# Fitting a nanobody to a YCII-related domain

How does a binder cover exposed methionines and a phenylalanine without stranding the polar groups around them? Greasy side chains favor burial, while nearby amides, charges and loop backbone need partners to replace the water they lose. That is the challenge at this site on a YCII-related domain-containing protein from Actinomycetota.

Target sequence: MHYVLTLHYRDGEGPEMGTPEFEAEMKVWNALNDEMKAAGVIVGVGGLSPETATTLRTRGGEEIVTDGPFAETKEILFSLYVIDVEDLDAALAWARRMPATEYGSVQIHASSYGFQTA

Starting nanobody: QVQLQESGGGLVQAGGSLRLSCAASGFTSNPSFEGWYRQAPGKEREFVAAITYDGRTNYADSVKGRFTISRDNAKNTVYLQMNSLKPEDTAVYYCAAFGLEDIRWIIYWGQGTQVTVSS

The predicted pose of the binder on its target:
């Protein structure tokens, strides 16, 4: 079953780019990602440029394009995983190991369709 | 394959200025960020400055207010403007890029360019 994990950081939290703390965390991410790949659970991983969100809506027949997320939040989406695991408990087991849980959050959704590649 | 080529190093008197450039090629996607590190003789490499593709910056405390990092996205080139140089800024300066290759974070390094600040 496919699960989508969305990773968020609280504004102003997480390791600063280029610092030794950042490099140490990247080793943790690399080790985790290596284990997930070896276990065959990775369907896809993507990084996002934080704060580049653009929101498109139609309201009353009119197109609305705004800079920013669809709702103002204190946590900023920065990454996405799609994983293939047995159930939600298995998805949570992987998510607990993600550093993002300390300075933000990992939200988990079950995927009804699975993921298709073009 | 990713290649980073530094230029602009040299000898300068204390209080002077230099501008370093780092031309990048071979990326399949933009790196998360690029930056400058430096290594003086007998010392460990230290962080100097970093910039993201969308222009957010971070600086080491030792260079804040004197150094400015910038990026020309059209040229895939990162610059380090170094003002008010001090003898303790003498080092080899390395361009670096942090990106994802497959699912792993990878650091790409340039060859380095020497900066020497005479007293």
């Amino acid at each position: 079953m496919h699960y989508v994990l969305t990773l968020h950081y609280r504004d102003g939290e997480g390791p600063e780019m280029g610092t030794p703390e950042f490099e140490a965390e990247m080793k943790v991410w690399n080790a985790l990602n290596d284990e997930m790949k070896a276990a065959g659970v990775i369907v896809g991983v993507g990084g996002l440029s934080p704060e580049t969100a653009t929101t498109l809506r139609t309201r009353g027949g009119e197109e609305i394009v705004t800079d920013g997320p669809f709702a103002e939040t204190k946590e900023i989406l920065f990454s996405l995983y799609v994983i293939d695991v047995e159930d939600l408990d298995a998805a949570l087991a992987w998510a607990r190991r993600m550093p993002a849980t300390e300075y933000g959050s990992v939200q988990i959704h079950a995927s009804s369709y699975g993921f298709q590649t073009a | 394959q990713v290649q980073l080529q530094e230029s602009g190093g040299g000898l300068v008197q204390a209080g002077g200025s230099l501008r370093l450039s780092c031309a990048a090629s071979g990326f399949t996607s933009n790196p998360s960020f690029e930056g400058w590190y430096r290594q003086a003789p007998g010392k460990e490499r230290e962080f100097v400055a970093a910039i993201t593709y969308d222009g957010r910056t971070n600086y080491a405390d030792s260079v804040k207010g004197r150094f400015t990092i910038s990026r020309d996205n059209a040229k895939n080139t990162v610059y380090l403007q170094m003002n008010s140089l001090k003898p303790e800024d003498t080092a080899v300066y390395y361009c670096a890029a942090f990106g994802l290759e497959d699912i792993r974070w990878i650091i790409y390094w340039g060859q380095g360019t020497q900066v020497t600040v005479s007293s």

All structures and outcomes here are computed predictions, untested by experiment. Numbering runs sequentially along each chain, without an antibody scheme. Each candidate makes substitutions in the template, meaning the best binder so far, initially the starting nanobody.

## The methionine loop and the neighboring helix

Problem: Is the I51Y, D54W, N58Y candidate worth pursuing for binding?

Solution: No, it is predicted to bind worse. W54 settles against target S49 and T52, but Y58 lacks the hydrogen bond that N58 makes to the backbone of target M17, and Y51 has no stable partner. The added bulk may not repay the lost bond.

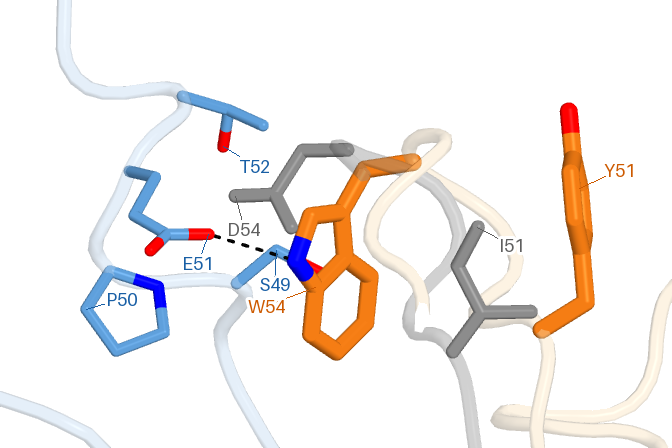
D54W and I51Y near target S49 to T52, with old side chains gray, new ones orange and target residues blue. Throughout, dashed lines are the polar contacts of just the one model drawn; only those that persist from model to model count as bonds in the text.

Problem: Do N58V and W105L push affinity up or down?

Solution: Neither direction, the prediction suggests, so the template stays. V58 touches target M17 without the hydrogen bond. L105 keeps tryptophan's contact with target M26 and the backbone bond to target N30, and also reaches W29. Gains and losses may cancel.

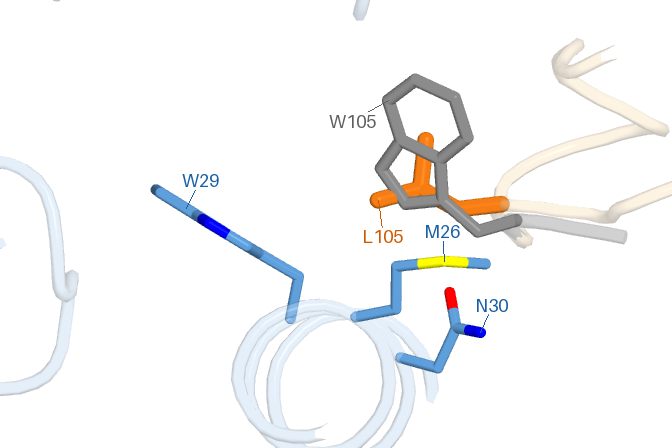
W105L beside target M26, W29 and N30.

Problem: After T52L and F98N, how well does the nanobody bind?

Solution: Less well than before, by prediction. Leucine meets target M17 as threonine does, but N98 gives up the ring's contact with target F22, and binder Y37 loses its hydrogen bond to the backbone of target G18. Either loss could contribute.

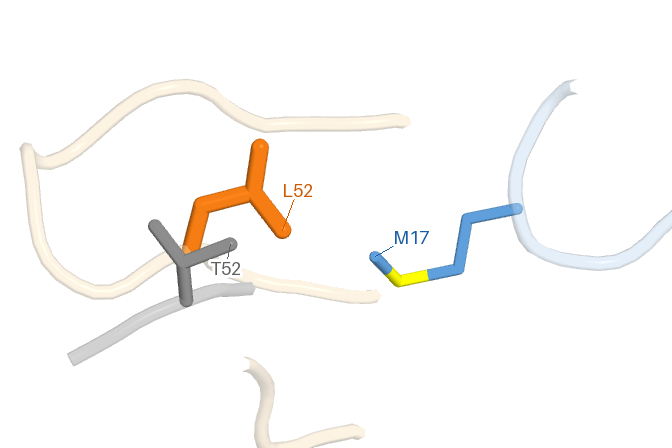
T52L next to target M17.

Problem: Is the T57Y, I103S candidate worth pursuing?

Solution: Not for binding, which is predicted to be unchanged. Position 57 still only grazes target M17. S103 sheds isoleucine's packing against target N33, K37 and V45 but retains the backbone bond to N33. A new hydrogen bond from binder D54 to the backbone of target E51 may compensate.

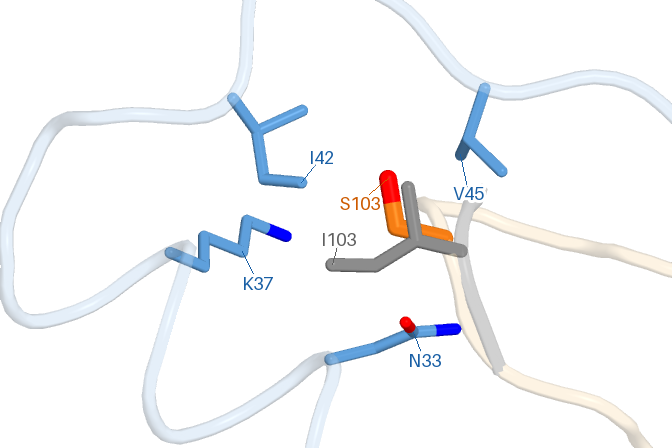
I103S among target N33, K37, I42 and V45.

Problem: Which way do N58S and D102T move affinity?

Solution: Down, in the prediction. The shorter S58 touches target M17 without bonding to its backbone, and neutral T102 cannot keep aspartate's salt bridge to target K37. Since the earlier N58V candidate tolerates losing that backbone bond, the salt bridge is the likelier cost.

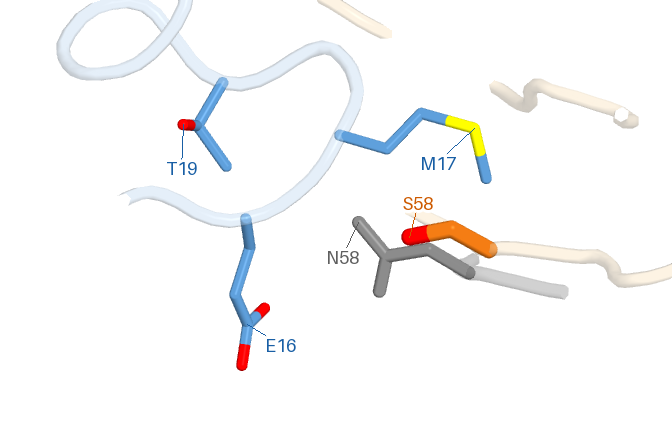
N58S with target E16, M17 and T19.

Problem: How well does the nanobody bind with F33N, I51L and R104T?

Solution: Probably less well, as modelled. Binder N33 bonds to the backbone of target M17 but loses phenylalanine's contacts with G18 and F22. T104 drops the salt bridge to target D34, and L51 makes no lasting contact. The pose also shifts, so blame is hard to assign.

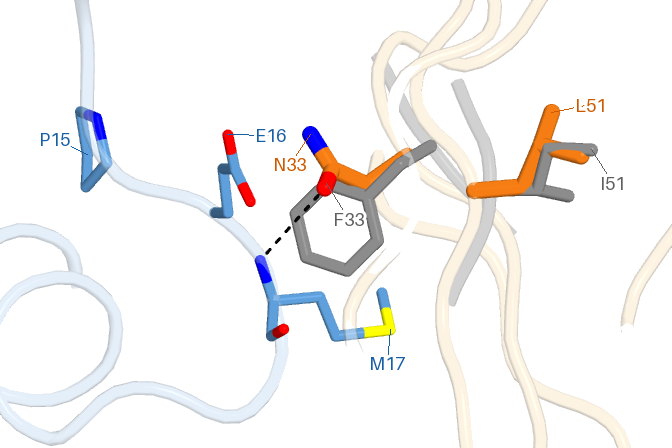
F33N and I51L near target P15, E16 and M17, with the old binder laid onto the new pose.

Problem: Is the A50L, F98L, R104L candidate worth taking further?

Solution: No, its computed binding is worse. L50 and L98 preserve contact with target M17 and F22 respectively. L104 still lies against target N30 but has no charge to offer D34, which plausibly explains some of the decline.

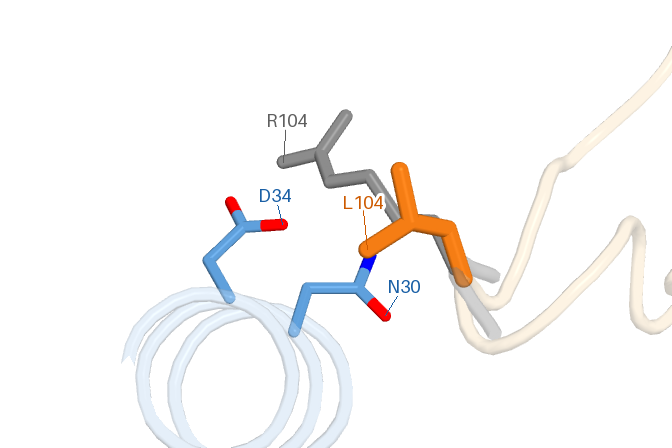
R104L facing target N30 and D34.

Problem: Do F98I, D102Y and W105V raise or lower affinity?

Solution: They lower predicted affinity sharply. In the template, these positions meet target F22, K37, M26 and N30. The candidate cannot be placed reliably, so its contacts are unknown. Removing two aromatic side chains and a salt bridge together may be too much.

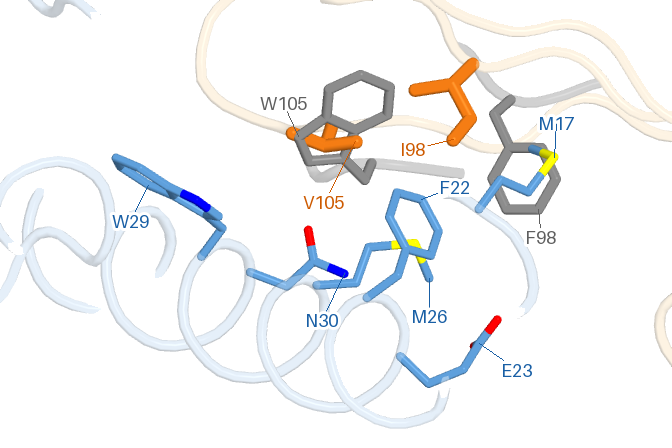
W105V and F98I with target F22, M26, W29 and N30.

Problem: After D54G, F98N and I103V, how does binding compare?

Solution: It is expected to be about the same, and the template stands. N98 again loses target F22, while G54 only brushes target E51. V103 keeps isoleucine's contacts and adds target I42, perhaps offsetting the missing ring.

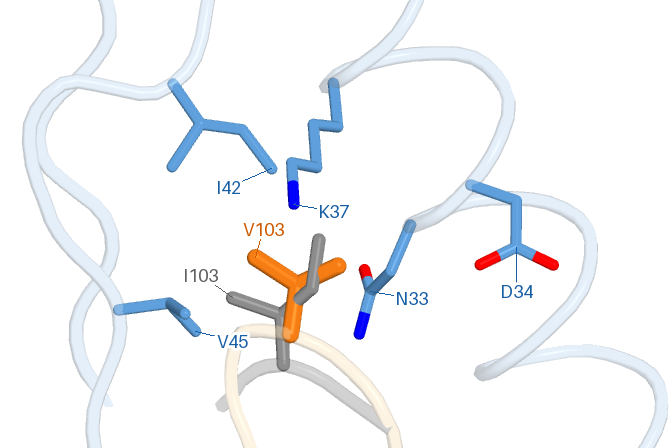
I103V among target N33, K37, I42 and V45.

## The hydrophobic patches and their rim

Problem: Is the F33L, D54S candidate worth pursuing for binding?

Solution: Yes, it is predicted to bind better and becomes the template. L33 holds target M17 and F22, though no longer G18, and S54 skims target P50 and E51. Binder S32, F47 and Y53 gain contacts with target S49, M17 and T52 respectively, while binder T52 and N58 lose packing against M17. The benefit may lie in this resettling.

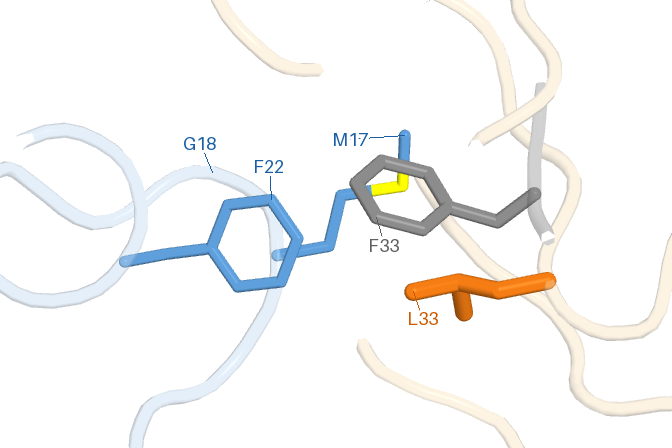
F33L beside target M17, G18 and F22.

Problem: Do N58G and R104L send affinity up or down?

Solution: Far down, according to the prediction. They remove the side chains that bond to the backbone of target M17 and pair with target D34. No dependable pose emerges, possibly because polar anchors on both loop and helix vanish together.

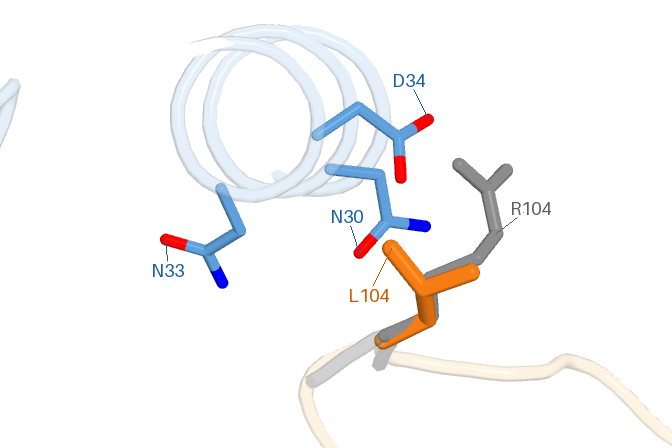
R104L with target N30, N33 and D34.

Problem: After N30R, S54D and L100F, how well does the nanobody bind?

Solution: Better than before, as computed, making this the template. Binder position 30 has no regular partner either way, and the restored D54 makes only glancing contact. F100 keeps leucine's contact with target V45 but not G46. The pose shifts, bringing binder F47, T52 and F98 against target T19, M17 and E23 respectively. The contacts single out no one substitution.

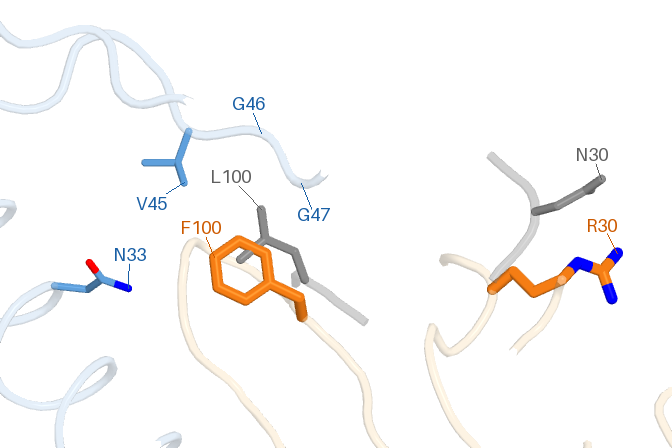
L100F and N30R, with target N33, V45, G46 and G47.

Problem: Is the D54G, F98N candidate worth following up?

Solution: No, its predicted binding is worse. Binder F98 rests against target F22, E23 and M26, whereas N98 only grazes M17 and F22 in a shifted pose. G54 stays peripheral. The same pair is tolerated alongside I103V in the starting nanobody, so the ring's value seems to depend on its surroundings.

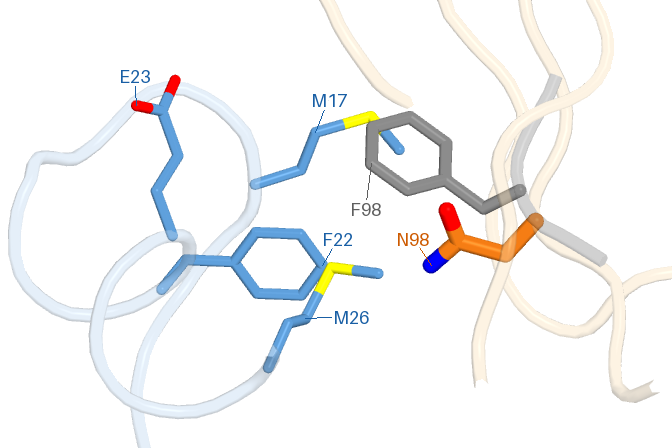
F98N near target M17, F22, E23 and M26.

Problem: Which way do L33Y and A50L push affinity?

Solution: Up, in the prediction, and both enter the template. Y33 keeps target M17 and F22 and extends to M26. L50 presses against target M17 and G18, which alanine scarcely reaches, and binder Y37 gains a hydrogen bond to target E23. Together, the larger side chains probably bury this greasy patch more fully.

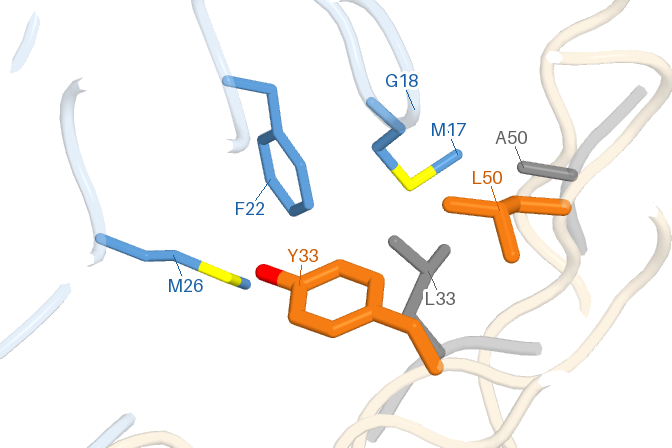
L33Y and A50L with target M17, G18, F22 and M26.

Problem: With Y33F and I103L, how well does the nanobody bind?

Solution: Probably less well, the prediction says. F33 retains target F22 but loses M17 and M26. L103 reproduces isoleucine's contacts, although binder F100 slips off target V45. The missing hydroxyl is a reasonable suspect, but leucine's different branching could also matter.

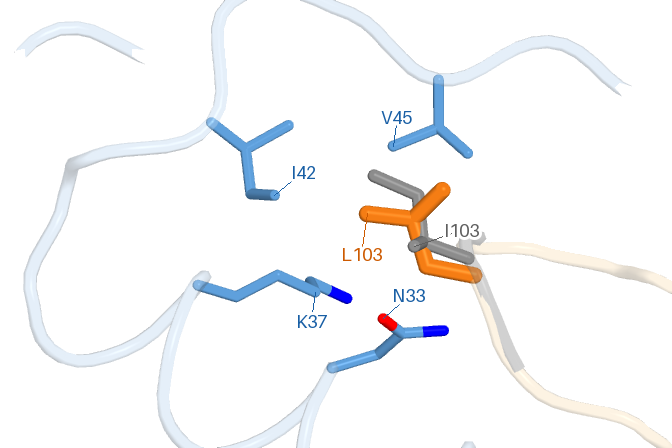
I103L among target N33, K37, I42 and V45.

## Polar edges and aromatic contacts

Problem: Is the T52V, Y53P candidate worth pursuing?

Solution: No, it is predicted to bind far worse. V52 sits more firmly against target M17 than threonine does, but P53 loses tyrosine's hydrogen bond to target S49. Proline also restricts the backbone and may distort CDR2, the second binding loop.

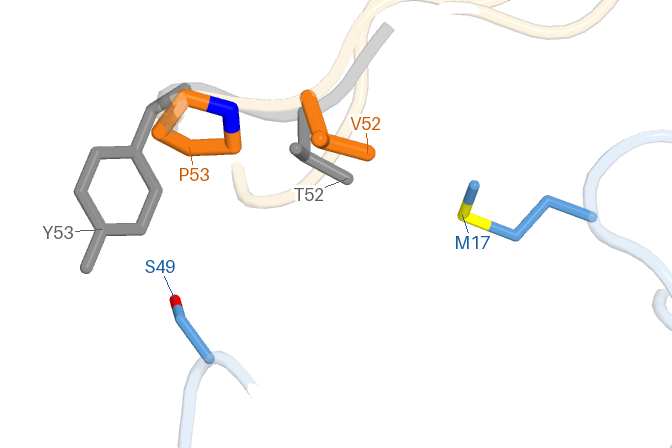
T52V and Y53P near target M17 and S49.

Problem: Do N58K and R104H move affinity up or down?

Solution: Steeply down, as modelled. K58 keeps the bond to the backbone of target M17 and adds a salt bridge to E16. H104 trades arginine's salt bridge with target D34 for a hydrogen bond. Meanwhile, binder Y37 loses its bonds to target G18 and E23, and binder Y33 leaves target M26. The new charge pair apparently cannot cover these losses.

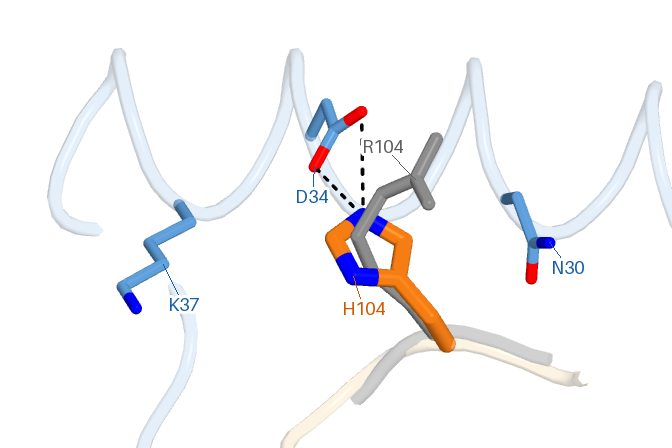
R104H facing target N30, D34 and K37.

Problem: After Y33F and F100Y, how does the nanobody fare?

Solution: It is expected to bind less well. F33 again loses target M26, Y100 makes only faint contact with target V45, and binder F98 parts from target F22. A hydroxyl may suit position 33 better than 100, though neither substitution is tested alone.

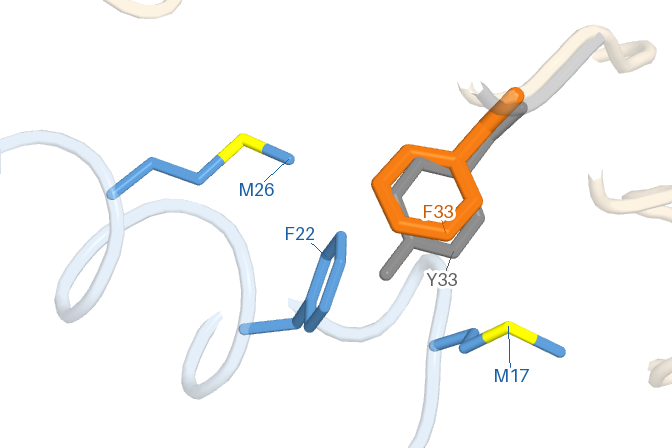
Y33F beside target M17, F22 and M26.

## The whole interface

The best design is the template formed by L33Y and A50L. It differs from the start by N30R, F33Y, A50L and L100F, and its predicted binding is far better, with a confidently modelled interface.

Final nanobody: QVQLQESGGGLVQAGGSLRLSCAASGFTSRPSYEGWYRQAPGKEREFVALITYDGRTNYADSVKGRFTISRDNAKNTVYLQMNSLKPEDTAVYYCAAFGFEDIRWIIYWGQGTQVTVSS

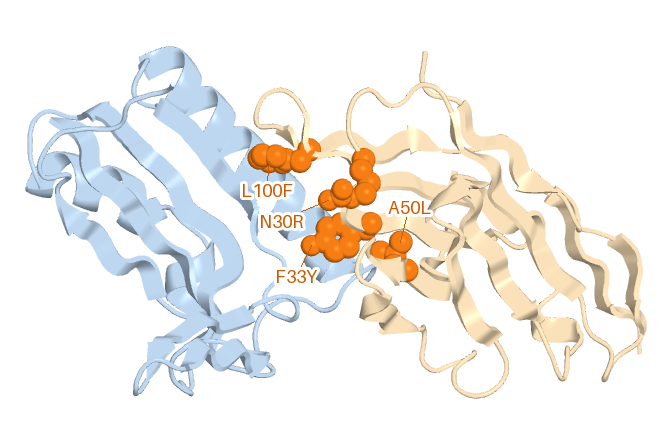
The final complex, with the target pale blue, the binder pale orange and side chains that differ from the start as orange spheres.

Because substitutions come in groups, preferences at single positions are inferences. The predictions favor generous hydrophobic cover for target M17, F22 and M26, supplied by binder Y33, L50, F98 and W105. Leucine is tolerated at 105 in one combination. Binder F100 and I103 cover the area around target V45, although smaller residues at 103 can keep its backbone bond to target N33.

Around that core, the predictions favor complementary charges: binder D102 against target K37, and binder R104 against target D34. They also favor hydrogen bonding side chains, with binder Y37 meeting target G18 and E23, binder Y53 meeting target S49, and binder N58 meeting the backbone of target M17.

They argue against removing either charge, putting proline at 53, or stripping several aromatic rings at once. Every candidate that replaces binder D102 or R104 ranks below its template, so the safer course is to fill out the hydrophobic patch while keeping its polar anchors in place.